# Nanobody variants against a DUF6894 protein

The target was a DUF6894 domain-containing protein from Bradyrhizobium.

Target sequence: MPFYHFDLTNSETLAGERYVELPGDVEAMDSADVIARQLIMDHPELRHQDYAVLVTNEEGDEICRVPLDLLH

Starting nanobody sequence: EVQLLESGGGEVQPGGSLRLSCAASGFTVSRVLMSWYRQAPGKQREWVSTILSDGNTFYAESVKGRFTISRDNAKNTLYLQMSSLRAEDTAVYYCAALLFTLSGSSGVPLLAQTYWGQGTLVTVKP

Modelled complex:
């Protein structure tokens, strides 16, 4: 299975821990959405700071970027 | 294995200062979101401060200007420098780390998970 890297970033800075193995891009995008919702719920101090969850693959390609300031 | 161990708590007079430490193992403190929380007797746990891997810091309004969050990457340790302490700062202080973890078998969405220390008691005398 492919590997993905998840980061918390504000377009200038990468923050993250490790690569993770997931079945594919859809599962990685779903995980990023879940993580972003958890972050803004648990850490409201990050609102309006332009942070996003960034997902990249092993080749360094951006798979998705989920801003924490999404409404819902 | 992720572990967080707080220390540095104790009794202090109003207006005094303390520095709390949180020694971390199983991850690198400079790579993750780190926070301090506190819980006074009979109250809900309250957010105090956050530092991100990019170095940005955030504070609860009640502690802004009096507390400083920092880290020492060589020691893999998070700090909370507390000054101008007040009676209402009396609480058990907890170190917390947010990690993106493998949560089980493949195919399961990855979760962000908060890991907690055991806490260190700060008592500001009346």
């Amino acid at each position: 299975m492919p590997f993905y890297h998840f980061d918390l970033t504000n377009s200038e800075t990468l923050a993250g821990e490790r690569y993770v193995e997931l079945p594919g891009d859809v599962e990685a995008m779903d995980s990023a959405d879940v993580i972003a919702r958890q972050l803004i719920m648990d850490h409201p101090e990050l609102r309006h700071q332009d942070y996003a969850v960034l997902v990249t693959n092993e080749e360094g390609d951006e798979i998705c970027r989920v801003p924490l300031d999404l409404l819902h | 294995e992720v572990q967080l161990l707080e220390s540095g708590g104790g009794e202090v007079q109003p207006g005094g200062s303390l520095r709390l430490s949180c020694a971390a193992s199983g991850f690198t403190v400079s790579r993750v979101l780190m926070s301090w929380y506190r819980q006074a007797p009979g109250k809900q746990r309250e957010w105090v401060s956050t530092i991100l891997s990019d170095g940005n810091t955030f504070y609860a309004e009640s502690v802004k200007g009096r507390f400083t969050i920092s880290r020492d990457n060589a020691k893999n340790t998070l700090y909370l420098q507390m000054s101008s302490l007040r009676a209402e700062d009396t609480a058990v202080y907890y170190c917390a780390a947010l990690l993106f973890t493998l949560s089980g078998s493949s195919g399961v969405p990855l979760l962000a998970q908060t890991y907690w220390g055991q806490g260190t008691l700060v008592t500001v005398k009346p």

All structures and binding outcomes here were predicted by computation, not measured.

## CDR1 and CDR2

The first design made the substitution T28H in the binder's CDR1, and predicted affinity was essentially unchanged. Neither threonine nor histidine kept up a contact with the target, which probably explains the tolerance. The starting design remained the incumbent, the best so far and the basis for the next design.

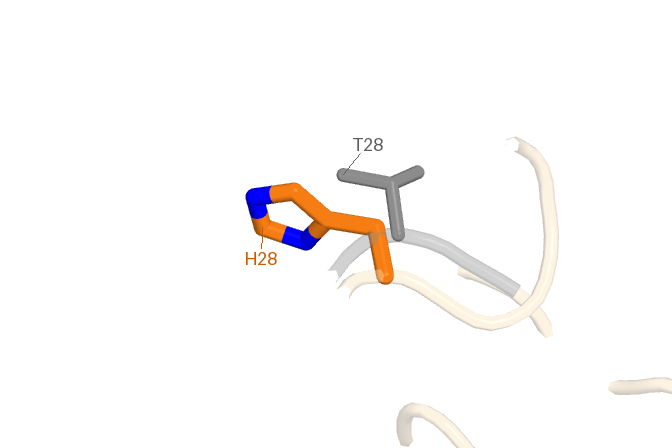
T28H, with the old side chain gray and the new one orange; target residues, blue in close-ups, are too distant to be drawn here. These views use one predicted model apiece and draw its polar contacts as dashes; a bond that most other predictions lack is treated as absent in the text.

With F58Y in CDR2, predicted affinity again stayed level, and the incumbent was kept. The phenylalanine had rested against target E45, L46 and Q49. With the added hydroxyl, the nanobody was modelled in a different pose, with its Y58 against target P23 and E27. The tie therefore did not show that tyrosine fits the original site.

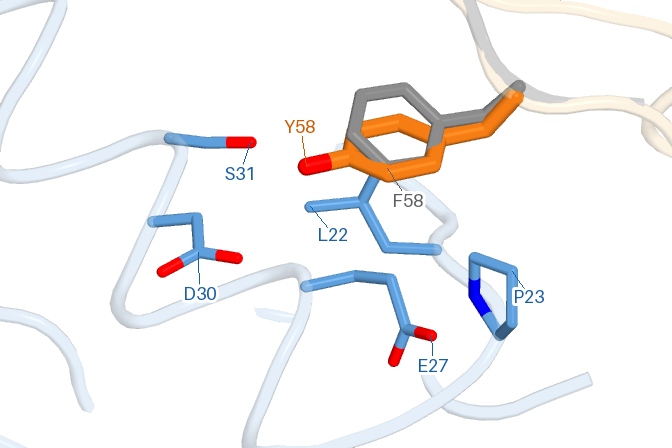
F58Y, with the old binder laid onto the new pose, near target L22, P23, E27, D30 and S31.

Histidine at the same position, F58H, lowered predicted affinity. Its ring still reached target E45 and Q49 but no longer L46, and binder D54 lost its hydrogen bond and packing with target Y51. A smaller, more polar ring seems a poorer partner for the target's leucine.

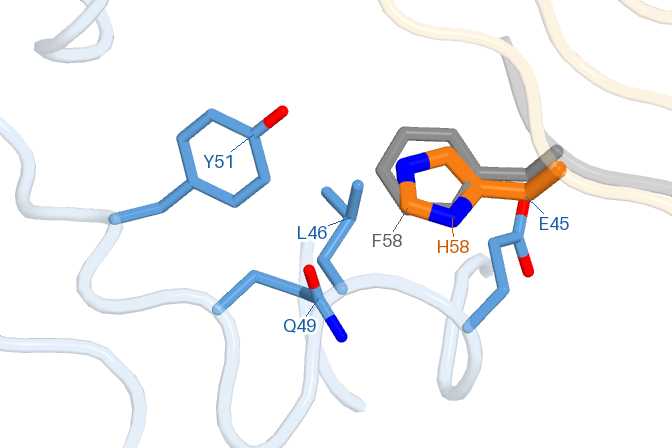
F58H beside target E45, L46, Q49 and Y51.

The substitution S35E in CDR1 gave far lower predicted affinity. The serine had only grazed target H43 and E45, and with glutamate the binder could not be placed reliably. A plausible cause is that a longer, negatively charged side chain crowded the interface next to the target's own negative E45.

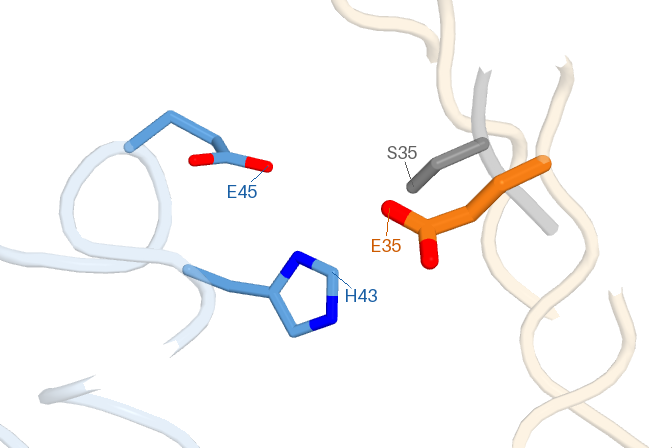
S35E beside target H43 and E45.

## CDR3 and CDR1 along the target's helical face

Next came L111K in CDR3, and predicted affinity was higher. The leucine had brushed target I35, and the lysine lay only loosely against V34, I35 and Q38 on the same helix. The clearer changes were elsewhere: binder R31 gained a salt bridge with target E17, and binder P109 met target V34, while binder F100 and L102 lost contact with target D7 and V20, respectively. The lysine's own contacts do not explain the gain, which may have been indirect. This design became the incumbent.

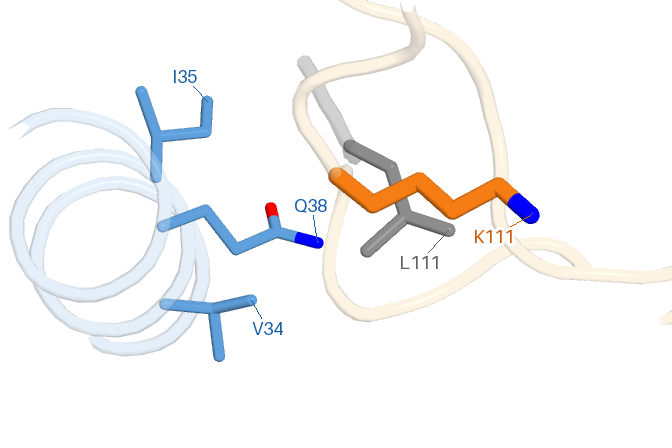
L111K beside target V34, I35 and Q38.

Shortening the neighbouring CDR3 residue by L110V lowered predicted affinity. The leucine had spanned F6 and V20 on the target's strands and S31 and I35 on its helix. Valine kept the backbone hydrogen bond to target S31, but its packing narrowed to V20 and I35. Leucine's extra reach apparently helped fill this largely hydrophobic space. New contacts elsewhere, including a hydrogen bond from binder T28 to target E17, did not make up the difference.

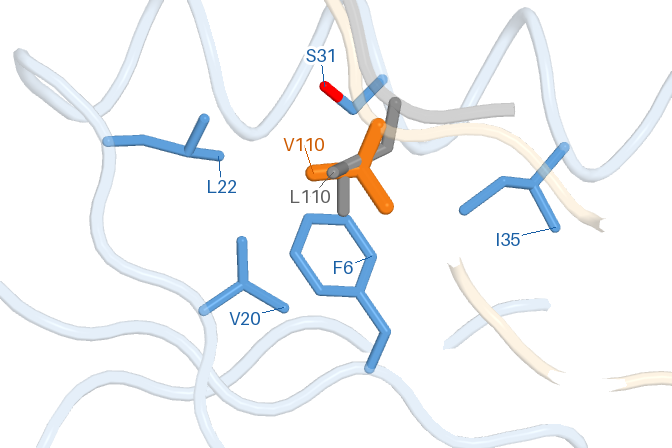
L110V among target F6, V20, L22, S31 and I35.

For L33Q in CDR1, predicted affinity was also lower than the incumbent's. The leucine had lain against target H43, whereas the glutamine hydrogen-bonded to target S31 in a different pose. This suggests that a nonpolar side chain against the histidine ring helped hold the original arrangement. A new hydrogen bond means little by itself when the whole binder has moved.

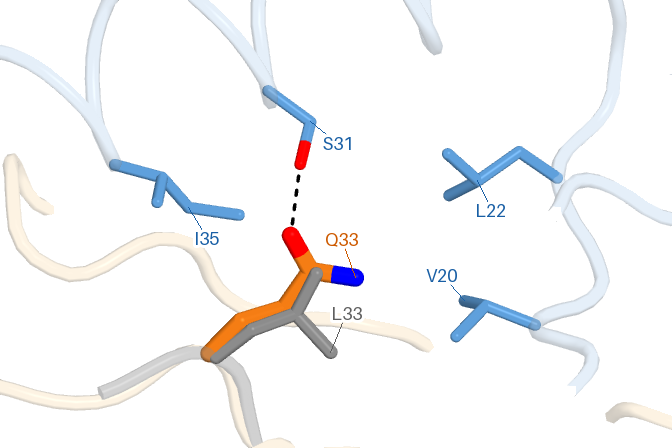
L33Q, with the old binder laid onto the new pose, near target V20, L22, S31 and I35.

The CDR3 substitution T101V raised predicted affinity. Neither residue made a lasting contact with the target, so the contacts offer no explanation. Valine has nearly threonine's shape, with a methyl in place of the hydroxyl, and it may have influenced the loop's conformation. The new incumbent carried both L111K and T101V.

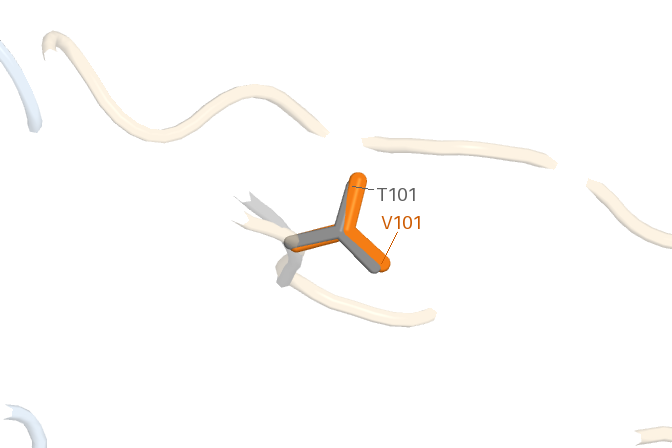
T101V, with no target residue near enough to be drawn.

One position earlier in CDR3, F100L gave lower predicted affinity. The phenylalanine had sat against target F6 and I35. Leucine kept both and added target A15, while binder D54 lost its packing with target Y51. Touching more residues was no advantage here, perhaps because a broad aromatic ring fits against target F6 better than a branched aliphatic chain does.

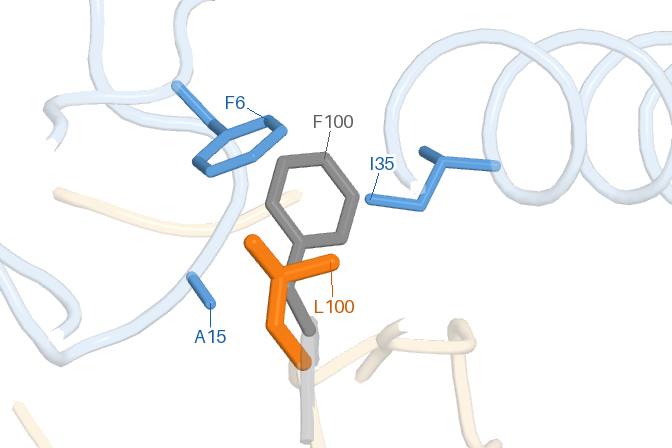
F100L beside target F6, A15 and I35.

## CDR2 and CDR1 around target H43 to Y51

Returning to CDR2, F58S left predicted affinity far lower. Serine held none of the phenylalanine's contacts with target E45, L46 and Q49, and the binder shifted. Binder L33 came away from target H43, and both framework W47 and CDR2 T50 lost their hydrogen bonds to target E45. Taken with the tyrosine and histidine designs, this suggests that position 58 needs a large, mostly nonpolar ring, with phenylalanine also supporting the polar contacts around it.

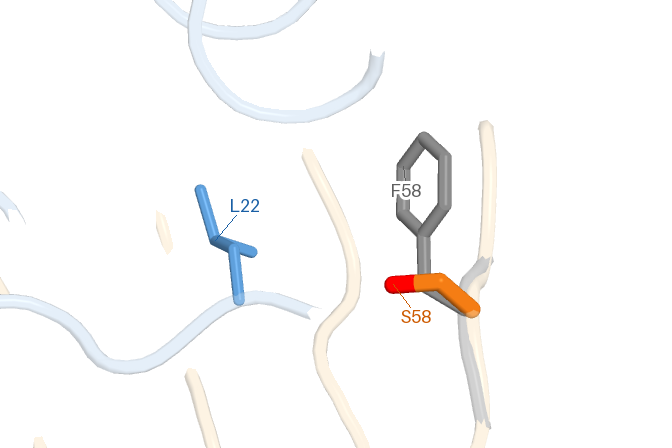
F58S, with the old binder laid onto the new pose, near target L22.

The design carrying D54M, also in CDR2, had far lower predicted affinity than the incumbent. The aspartate had leaned on target Y51 and formed a hydrogen bond with it. Methionine ended up against target V34 and R37 in another pose. Its side chain is a poor replacement for a carboxylate as a hydrogen-bond acceptor, so the substitution probably removed a polar anchor.

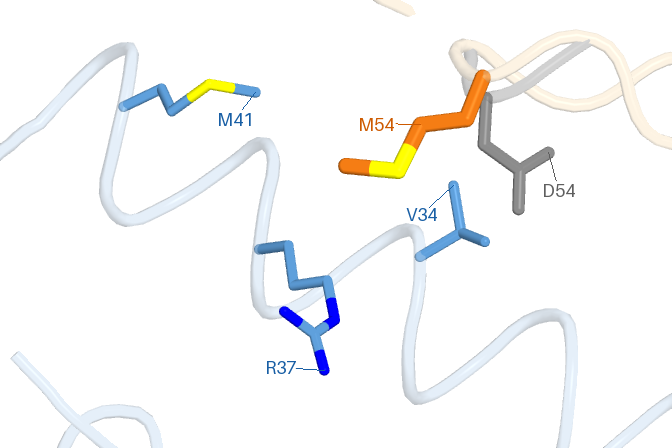
D54M, with the old binder laid onto the new pose, near target V34, R37 and M41.

At the adjacent position, S53V made no appreciable difference to predicted affinity. Serine had skimmed target L8 and valine skimmed target A15 instead, while binder L110 lost its packing against target S31. Position 53 appeared peripheral enough to accept either small side chain, and the incumbent kept its serine.

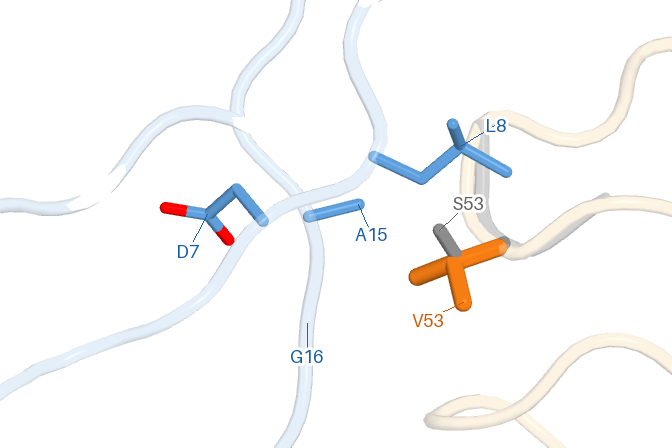
S53V beside target D7, L8, A15 and G16.

With L33H in CDR1, predicted affinity was far lower. Leucine had supplied a contact with target H43, but the histidine design yielded no dependable model of the complex, so its contacts could not be read. Since glutamine had also lowered predicted affinity, the likely lesson is that this site prefers an aliphatic side chain to a polar one.

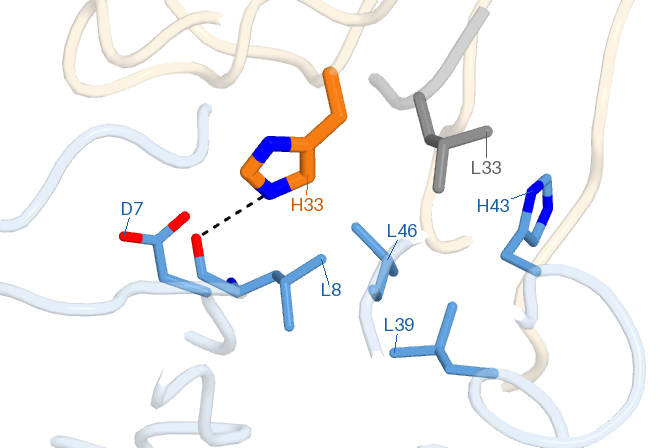
L33H among target D7, L8, L39, H43 and L46.

## CDR3 near target D30, V34 and F6

The substitution P109R in CDR3 produced higher predicted affinity. Proline had rested on target S31 and V34. Arginine instead lay against D30 on the same helix and formed a salt bridge with it. Binder V108 also gained contact with target P23, although binder L110 lost its packing with target S31. Pairing a long, positive side chain with an acidic residue probably accounts for the gain, and removing proline may also have let the loop adjust. P109R joined L111K and T101V in the incumbent.

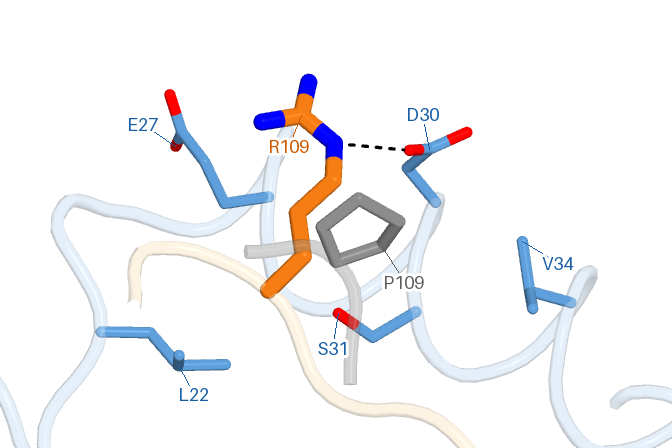
P109R beside target L22, E27, D30, S31 and V34.

Restoring the original CDR3 leucine by K111L left predicted affinity about the same. Leucine settled against target V34, where lysine had only skirted V34, I35 and Q38. Lysine's earlier advantage was thus not evident once the binder carried V101 and R109, a reminder that a substitution's effect can depend on the surrounding sequence. The incumbent retained K111.

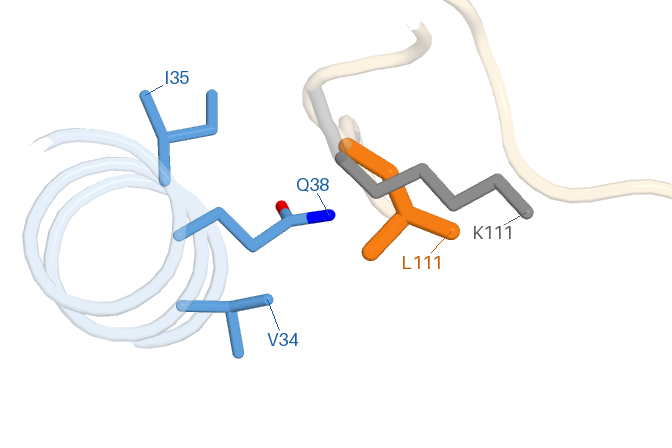
K111L beside target V34, I35 and Q38.

When F100L was tried on this newer incumbent, predicted affinity was again lower. Here the phenylalanine had contacted target F6 and I35 and made a backbone hydrogen bond to target R18. Leucine kept the packing and extended it to target L14 and A15, but the hydrogen bond disappeared. Binder L102 also left target V20, and binder D54 moved its packing from target Y51 to N10. The ring may help seat the surrounding loop.

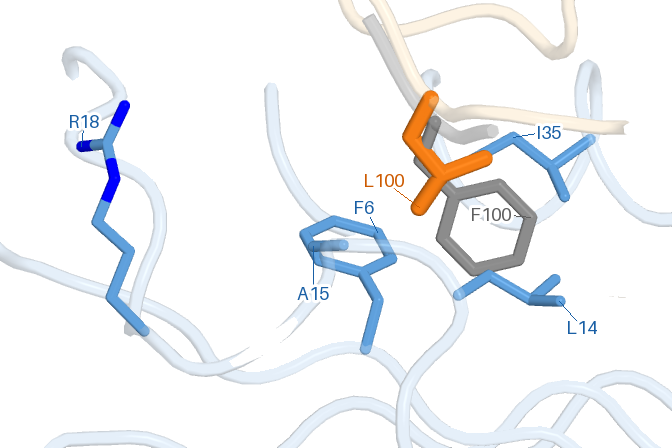
F100L among target F6, L14, A15, R18 and I35.

Another substitution in CDR3, K111V, roughly matched the incumbent in predicted affinity and was not carried forward. Like lysine, valine made only glancing contact with target V34, I35 and Q38, while binder R109 added packing against target S31 and V34. In this background, position 111 seemed to need neither a charge nor a long side chain.

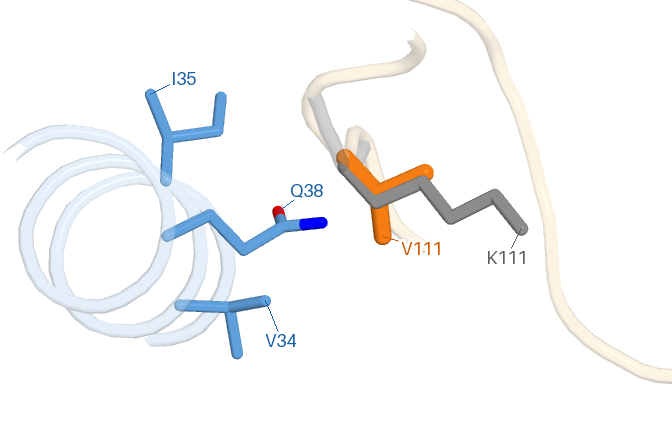
K111V beside target V34, I35 and Q38.

Under F100H in CDR3, predicted affinity fell far below the incumbent's. No trustworthy pose emerged to compare with the phenylalanine's contacts at target F6, I35 and R18. Histidine is aromatic but polar, and it cost more than leucine did. The inference is that hydrophobicity matters most at position 100, with phenylalanine's size and shape adding a further benefit.

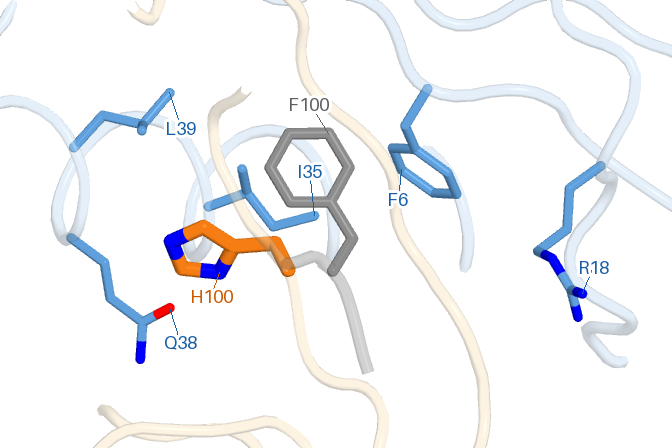
F100H among target F6, R18, I35, Q38 and L39.

## The interface as a whole

The best design of the series carried T101V, P109R and L111K, and its predicted affinity was far higher than the starting design's. Its interface was modelled with confidence.

Final nanobody sequence: EVQLLESGGGEVQPGGSLRLSCAASGFTVSRVLMSWYRQAPGKQREWVSTILSDGNTFYAESVKGRFTISRDNAKNTLYLQMSSLRAEDTAVYYCAALLFVLSGSSGVRLKAQTYWGQGTLVTVKP

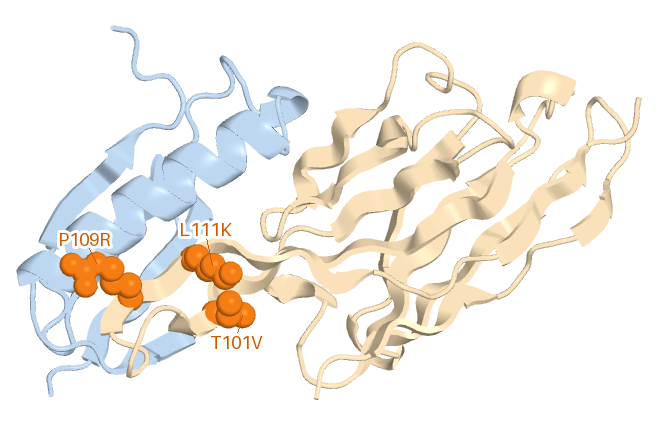
The whole final complex, with the target pale blue, the binder pale orange and the side chains changed by T101V, P109R and L111K as orange spheres.

The predictions favor a binder that covers two hydrophobic regions. At target F6, V20 and I35, they favor phenylalanine at binder position 100 and leucine at 110. At target H43 and L46, they favor leucine at binder position 33 and phenylalanine at 58, where tyrosine tied only in a different pose. Binder L52, L98 and L102 added nonpolar contacts but were not varied.

Around these regions, the predictions favor matched polar partners: aspartate at binder position 54 for target Y51, and arginine at 109 for target D30. The final model also paired binder R31 with target E17, binder W47 and T50 with target E45, and binder N56 with target Y51, though no substitution tested those residues. Valine was preferred to threonine at binder position 101 without a direct contact, while positions 28, 53 and, in the final background, 111 tolerated the alternatives tried.

To keep predicted affinity high, the changes to avoid in the binder are polar side chains at 33 and 100, smaller ones at 58, 100 and 110, a nonpolar replacement for D54, and a long acidic residue at 35, next to target E45.